The target was Copper-binding protein from Burkholderiales.

Target sequence: MKWVFAFLLCGVSMGTVQAHNHAHSHGAGHEAAAPAATDEWVDGEVRKLELAAGKVQLKHGPIKHMDMPPMTMVFHVKEPALLNGLQVGDKLKFRVVREGGKFMVTEIQR

Starting minibinder sequence: SSALLTLRDKNGKIYEFKYEKDAENIDNGKVEDPDAEDYRIASAYLDPKTGKFMIVITDKDGNVVAILSGTNYVNNEASASKDGITVTIRVLPQ

Folding the sequences together gives this model.
Amino acid sequence: MKWVFAFLLCGVSMGTVQAHNHAHSHGAGHEAAAPAATDEWVDGEVRKLELAAGKVQLKHGPIKHMDMPPMTMVFHVKEPALLNGLQVGDKLKFRVVREGGKFMVTEIQR
Amino acid sequence: SSALLTLRDKNGKIYEFKYEKDAENIDNGKVEDPDAEDYRIASAYLDPKTGKFMIVITDKDGNVVAILSGTNYVNNEASASKDGITVTIRVLPQ
């Protein structure tokens, strides 16, 4: 392997304080501590769509349940229909898990 | 800007990557050795203010091979080892 172009500008990307727990534990008020990975909504912006491959490149905010800082990467989608109607530049919220060794988007909210 | 990245995999094979600015279209280098693994640098995060970094490495199909992270990103250099894989990165000034 000779050449790889991987680039992420120095990420002074501050997680916005808006990622605070505003709606989540407040609205629920339930003793169920946030069930692990599937309850988090993550901010994302569509950078590239590979509809036939079931892939989407997202510039995403922090992913707390994965201890992941803001990054841009390619996700597989659980169902191809999740990508219907998306366009490059769209801002969305998504849920993501590790499944079958991949980063898998399970839900998208526009 | 550009960077040099070296990966040593679990079998001790060394892979070298050179990237130039194209943050949103990560086009992993082509593997010219048919017996070599086709690793991709799926994404990299480097924060010079805190020294935090994270590098996500996949195969060509998007299976995660390693997620390497640490707080030793200083002087445009970082390195980490996990699960028998070692990565070093040097960001070149330009």
């Amino acid at each position: 392997m000779k050449w790889v172009f991987a680039f992420l500008l120095c990420g002074v990307s501050m997680g916005t304080v808006q990622a605070h727990n505003h709606a989540h534990s407040h609205g629920a008020g339930h003793e169920a501590a946030a069930p692990a990975a599937t309850d988090e909504w993550v901010d994302g912006e569509v950078r590239k769509l590979e509809l036939a491959a079931g892939k989407v490149q997202l510039k995403h905010g922090p992913i707390k349940h994965m201890d992941m800082p803001p990054m841009t990467m390619v996700f597989h989608v659980k169902e191809p229909a999740l990508l219907n109607g998306l366009q490059v530049g769209d801002k969305l919220k998504f849920r993501v898990v590790r499944e079958g060794g991949k980063f898998m988007v399970t839900e998208i909210q526009r | 800007s550009s960077a040099l990245l070296t990966l040593r995999d679990k079998n001790g094979k060394i892979y070298e990557f050179k990237y130039e600015k194209d943050a949103e279209n990560i086009d992993n280098g082509k593997v010219e050795d048919p017996d070599a693994e086709d690793y991709r640098i799926a994404s990299a995060y480097l924060d010079p203010k805190t020294g935090k970094f994270m590098i996500v490495i996949t195969d060509k199909d998007g299976n995660v091979v390693a997620i390497l992270s640490g707080t030793n990103y200083v002087n445009n250099e970082a390195s980490a080892s996990k699960d028998g894989i070692t990565v070093t990165i040097r960001v070149l000034p330009q």

All structures and binding effects reported here were predicted by computation, and none was measured experimentally.

## Round 1: E16A and I41L

E16A and I41L in the binder produced predicted binding equivalent to that of the parent sequence (the best design so far, here the starting one). Neither strand position held a steady target contact before or after, although the binder docked differently. Neither substitution was kept.

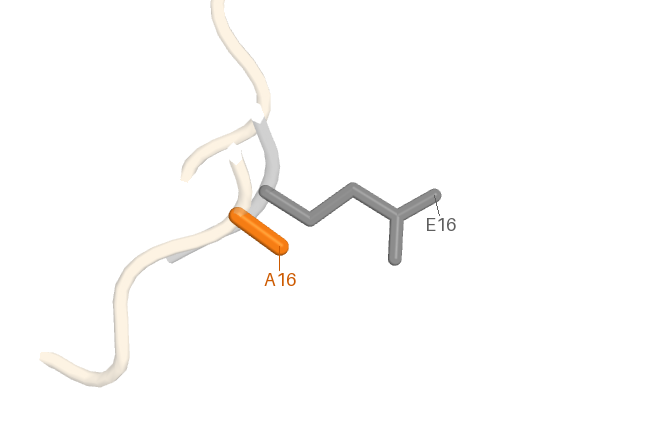
E16A, with no target residue near enough to draw; close-ups show old side chains in gray, new ones in orange and target residues in blue. Each close-up shows one of several predicted models, with close polar atoms joined by dashes; a bond that most other predictions lack is treated as absent in the text.

## Round 2: E32R and N63E

With E32R and N63E, predicted target engagement fell sharply. Binder loop position 63 exchanged a hydrogen bond to target Lys102 for packing and a salt bridge, position 32 stayed unengaged, and the pose shifted. The new charge pair did not explain the loss.

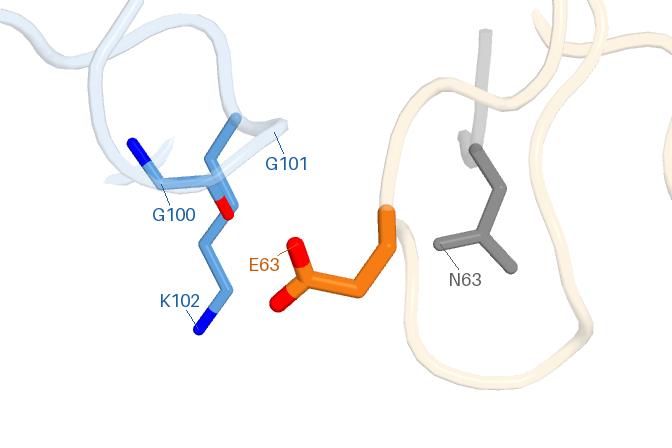
N63E beside target Gly100, Gly101 and Lys102.

## Round 3: K52R and T58F

K52R and T58F, placed in the parent sequence, shifted predicted binding favorably and were carried forward. Neither strand position had steadily contacted the target. Arg52 now formed a salt bridge and a hydrogen bond with target Asp67 and lay against Pro69, while Phe58 covered target Met73, Val74 and Phe103. Either the charge pairing or the hydrophobic burial could have contributed.

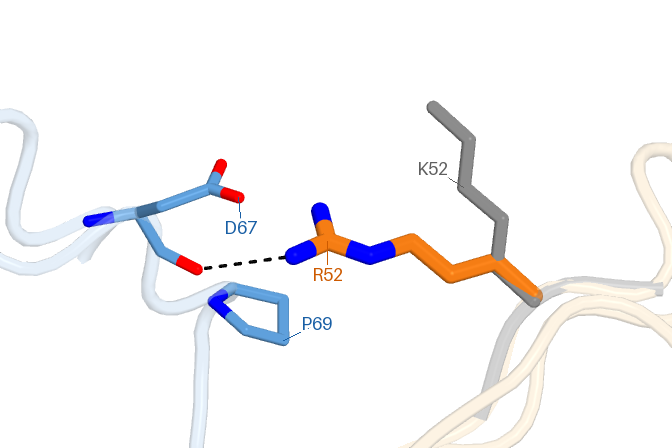
K52R with target Asp67 and Pro69.

## Round 4: V56T and N63Q

The V56T/N63Q variant, modelled with the target, appeared a much weaker binder. Strand residue Val56 had touched target Met71 and Met73, whereas the more polar threonine retained only Met73. Binder Gln63 hydrogen-bonded to the target's Gly100 backbone instead of Lys102. Either change could have been costly.

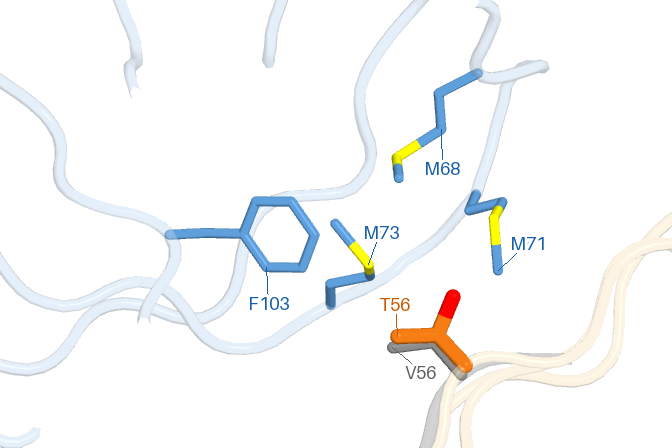
V56T among target Met68, Met71, Met73 and Phe103.

## Round 5: S43D and K60A

S43D and K60A produced looser predicted binding than the parent sequence. Binder Ser43 had hydrogen-bonded to the backbone of target Thr72; aspartate merely rested against that residue, perhaps because it lacks serine's hydroxyl donor. Ala60 gave up a marginal contact with target Lys55.

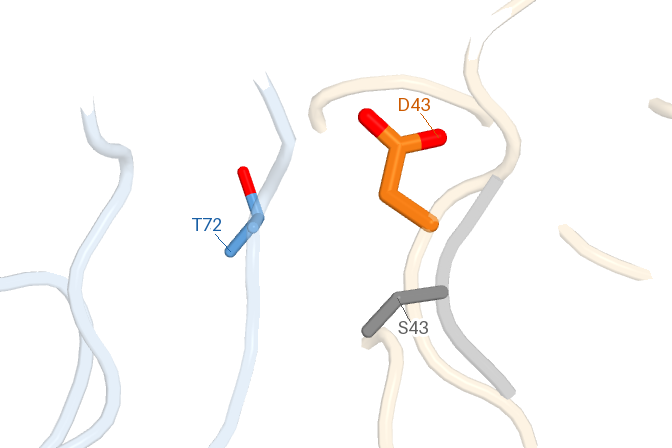
S43D near target Thr72, with the old binder overlaid on the new pose.

## Round 6: E24L and R52Y

Predicted engagement was reduced by E24L and R52Y. Binder Leu24 lost a loop salt bridge to target Arg47, and Tyr52 stayed against target Pro69 but lost the bonds to Asp67. Removing charge pairs probably accounted for the decline.

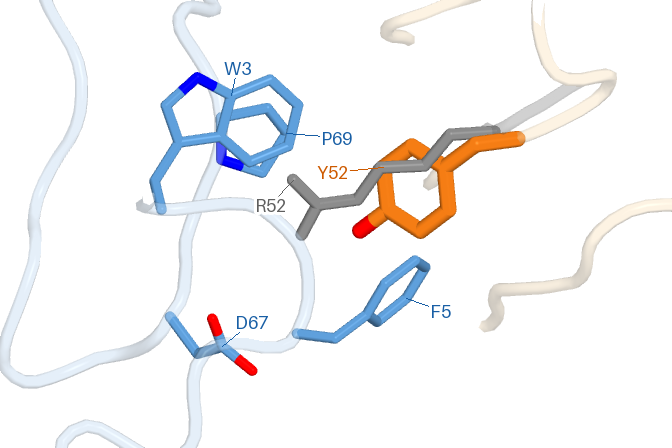
R52Y with target Trp3, Phe5, Asp67 and Pro69.

## Round 7: I41V and Y45F

I41V and Y45F left predicted binding where it was and were not kept. Despite a shifted pose, binder Phe45 covered target Pro69, Pro70 and Met71 as tyrosine had, suggesting that the hydroxyl was dispensable. Val41 lost only a glancing contact with target Val74.

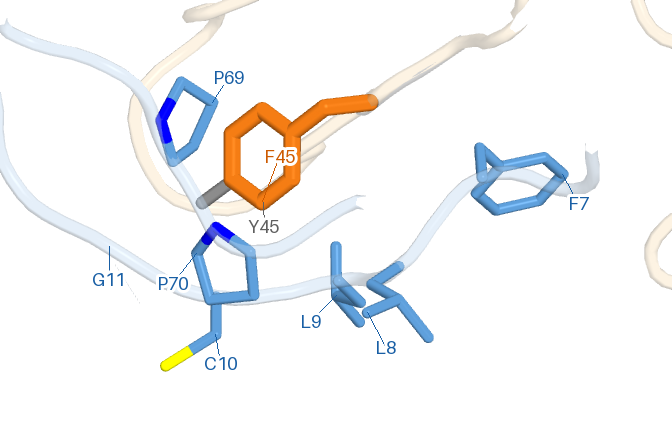
Y45F with target Phe7 through Gly11, Pro69 and Pro70, the old binder overlaid on the new pose.

## Round 8: Y45M and I67Y

Modelled in the complex, the Y45M/I67Y variant seemed a far weaker binder. Met45 retained target Pro69 and Met71 but lost Pro70, possibly because a flexible chain covers prolines less well than a flat ring. Binder Tyr67 reached target Met66 and Met68, where isoleucine had grazed Arg98 and Phe103, and binder Val56 lost target Met71.

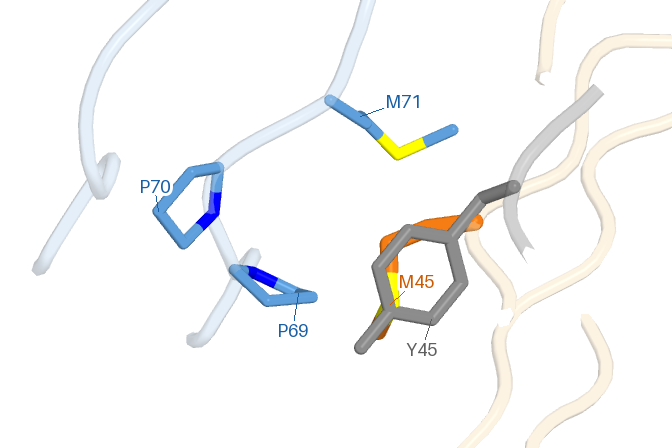
Y45M against target Pro69, Pro70 and Met71.

## Round 9: I41K and Y45L

I41K and Y45L gave much looser predicted binding than the parent sequence. Binder Leu45, like methionine, missed target Pro70, again suggesting that hydrophobicity alone could not replace the ring. Lys41 added a charge and lost a faint contact with target Val74, so it may have shared responsibility.

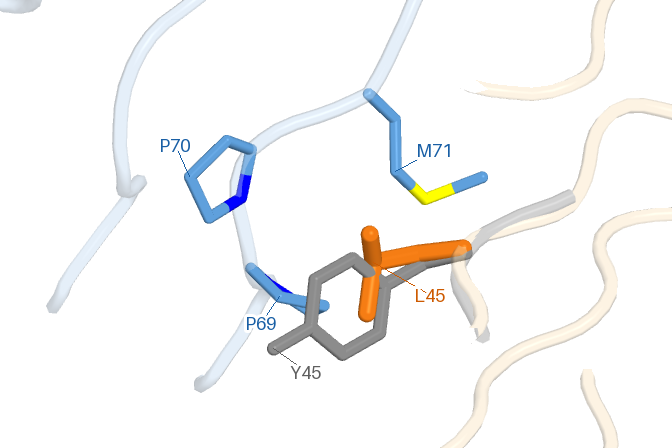
Y45L against target Pro69, Pro70 and Met71.

## Round 10: N25Q and V56L

N25Q and V56L lowered predicted engagement. The longer Gln25 lost the binder loop's hydrogen bonds to target Gln57 and the Thr72 backbone. Leu56 traded target Met73 for Phe103, while binder Tyr45 and Met54 lost target Met71 and Met68, respectively. Leucine's bulk may have disturbed neighboring packing.

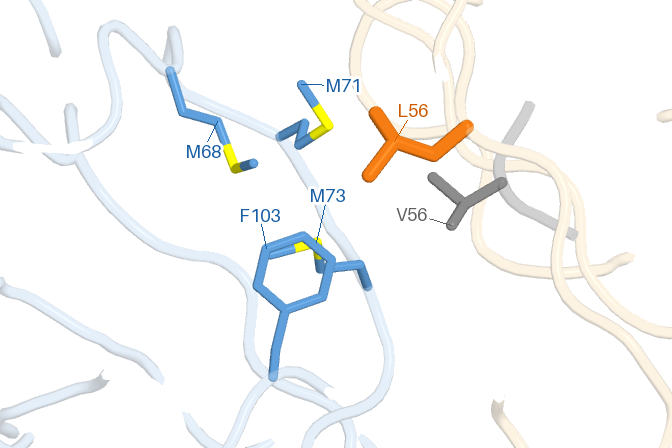
V56L among target Met68, Met71, Met73 and Phe103.

## Round 11: E24G and R52K

Placed in the parent sequence, E24G and R52K shifted predicted binding unfavorably. Gly24 lost the salt bridge to target Arg47. Lys52 remained positive but only grazed target Asp67 and left Pro69, suggesting that arginine's reach and broad guanidinium group mattered for these contacts.

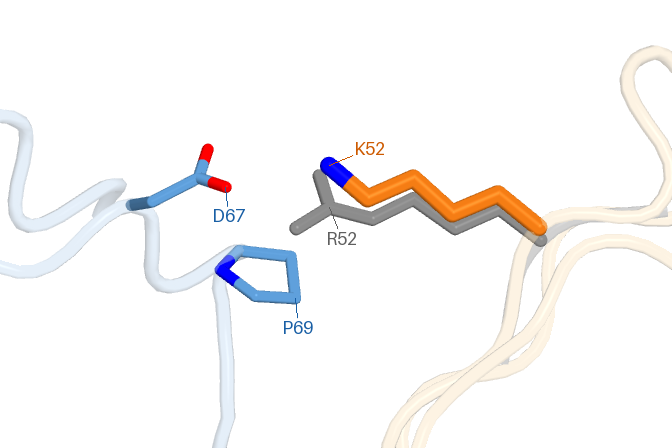
R52K with target Asp67 and Pro69.

## Round 12: K30E and A66L

The modelled K30E/A66L variant appeared a stronger binder and became the parent sequence. Previously unengaged, loop position 30 now brushed target Lys48, while position 66 remained without steady contact. Binder Asp27 gained a salt bridge to target Arg47, and binder Asn28 engaged target Gln57 and Thr72. The charge reversal may have settled the loop against this basic patch, though it was not tested alone.

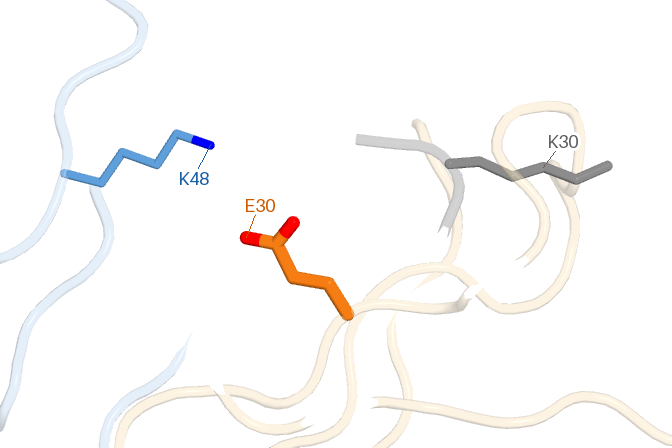
K30E near target Lys48, with the old binder overlaid on the new pose.

## Round 13: I67R and D83K

I67R and D83K produced predicted binding equivalent to the parent sequence and were not kept. Arg67 replaced slight contacts with target Arg98 and Phe103 with hydrogen bonds to the Met66 and Asp67 backbones, a gain perhaps offset by desolvation. Binder position 83 stayed unengaged.

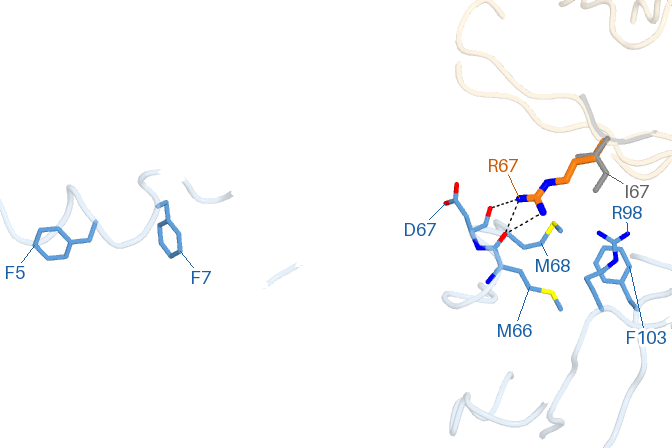
I67R with target residues including Met66, Asp67, Arg98 and Phe103.

## Round 14: Y45P and K82R

Predicted engagement dropped greatly with Y45P and K82R. Pro45 lost all packing against target Pro69, Pro70 and Met71, the pose shifted, and binder Ser43 lost its hydrogen bond to target Thr72. Proline, lacking a backbone amide hydrogen, probably also distorted the strand. Binder position 82 had no steady contact in either form.

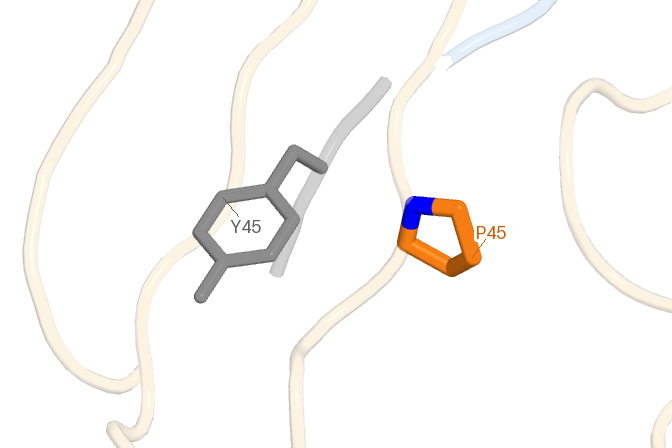
Y45P, with the old binder overlaid on the new pose and no target residue near enough to draw.

## Round 15: F58K and V65S

F58K and V65S moved predicted binding unfavorably. Lys58 retained target Phe103 and hydrogen-bonded to the Val74 backbone, but lost packing against Met73 and Val74, a patch presumably ill suited to a charge. The pose shifted, and binder Asp27 and Asn28 lost their contacts. Binder position 65 remained unengaged.

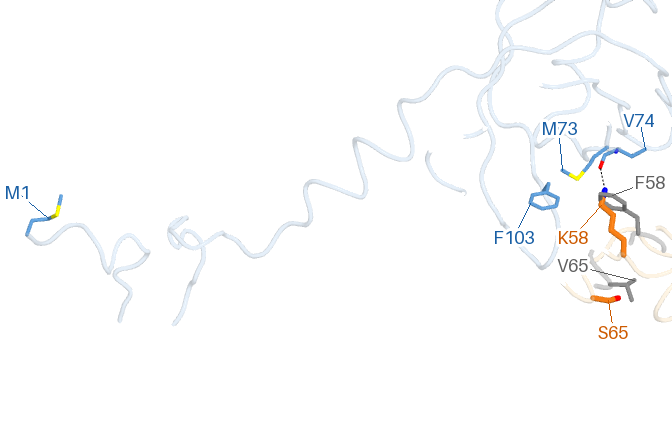
F58K and V65S with target Met1, Met73, Val74 and Phe103.

## Round 16: F58W and K82V

In the modelled complex, the F58W/K82V variant seemed no different as a binder and was not kept. Trp58 preserved packing against target Met73, Val74 and Phe103 and added a hydrogen bond to the Val74 backbone, so the patch apparently accepted either aromatic residue. Binder position 82 again made no steady contact.

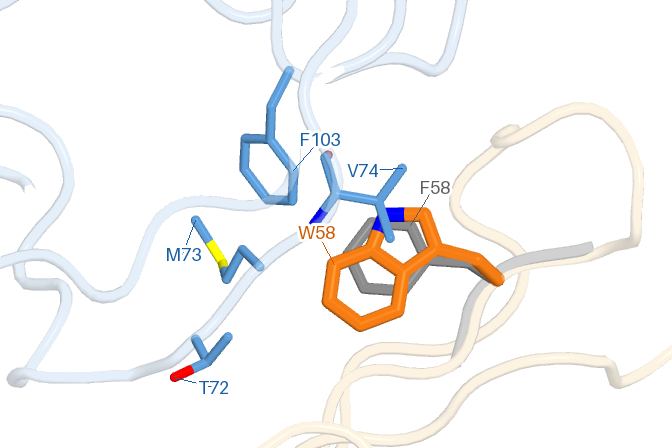
F58W against target Thr72, Met73, Val74 and Phe103.

## Round 17: E30D and R52L

E30D and R52L produced looser predicted binding than the parent sequence. The shorter Asp30 no longer reached target Lys48, and uncharged Leu52 lost target Asp67 and Pro69. These contacts had been light in this parent, but the altered docking suggested that they helped orient the binder.

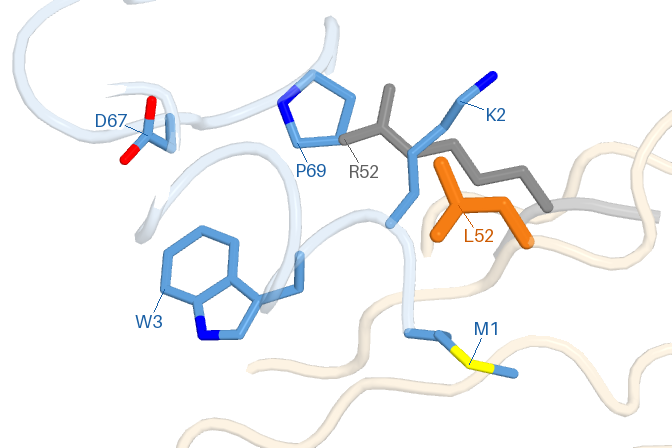
R52L with target Met1, Lys2, Trp3, Asp67 and Pro69.

## Round 18: Y19L and I85V

Predicted engagement improved with Y19L and I85V, and both were kept. Neither strand position steadily contacted the target before or after, although binder Asn25 gained packing against target Lys59. The contacts offered no direct explanation.

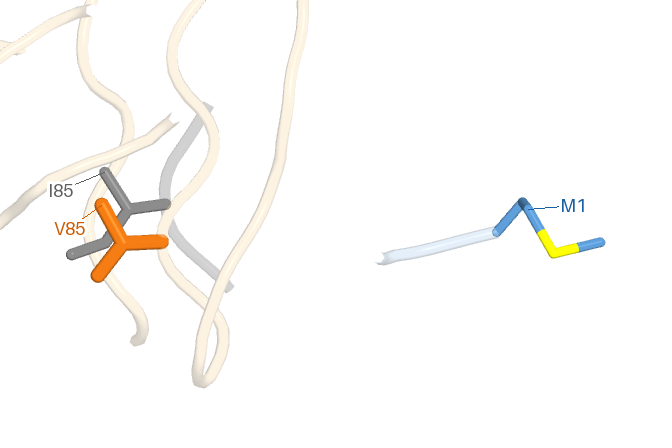
I85V with target Met1.

## Final design and target preferences

The best design came from round 18 and carried Y19L, K30E, K52R, T58F, A66L and I85V. It was predicted to bind far better than the starting design, with a confidently modelled interface.

Final sequence: SSALLTLRDKNGKIYEFKLEKDAENIDNGEVEDPDAEDYRIASAYLDPKTGRFMIVIFDKDGNVVLILSGTNYVNNEASASKDGVTVTIRVLPQ

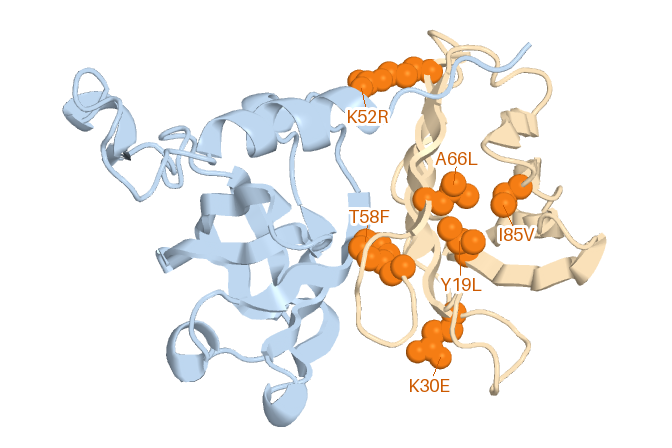
The final complex, with the target in pale blue, the binder in pale orange and side chains that differ from the start as orange spheres.

The predictions favored a hydrophobic binder sheet over the target's methionine- and proline-rich surface: Tyr or Phe at position 45 against target Pro69, Pro70 and Met71, and Phe or Trp at position 58 against target Met73, Val74 and Phe103. Binder Met54, never varied, and the compact Val56 completed this face.

Around it, they favored binder Arg52 at target Asp67, and Ser43 at the target's Thr72 backbone. Acidic binder residues Asp27 and Glu30 paired with target Arg47 and Lys48, while binder Asn25, Asn28 and Asn63 hydrogen-bonded to target Lys59, Gln57 and Lys102, respectively.

The predictions disfavored variants with a nonaromatic residue at binder position 45, lysine at 58, aspartate at 43, a polar or larger residue at 56, longer side chains at 25 or 63, or a replacement for Arg52. Because substitutions came in pairs, each single-position preference remained an inference.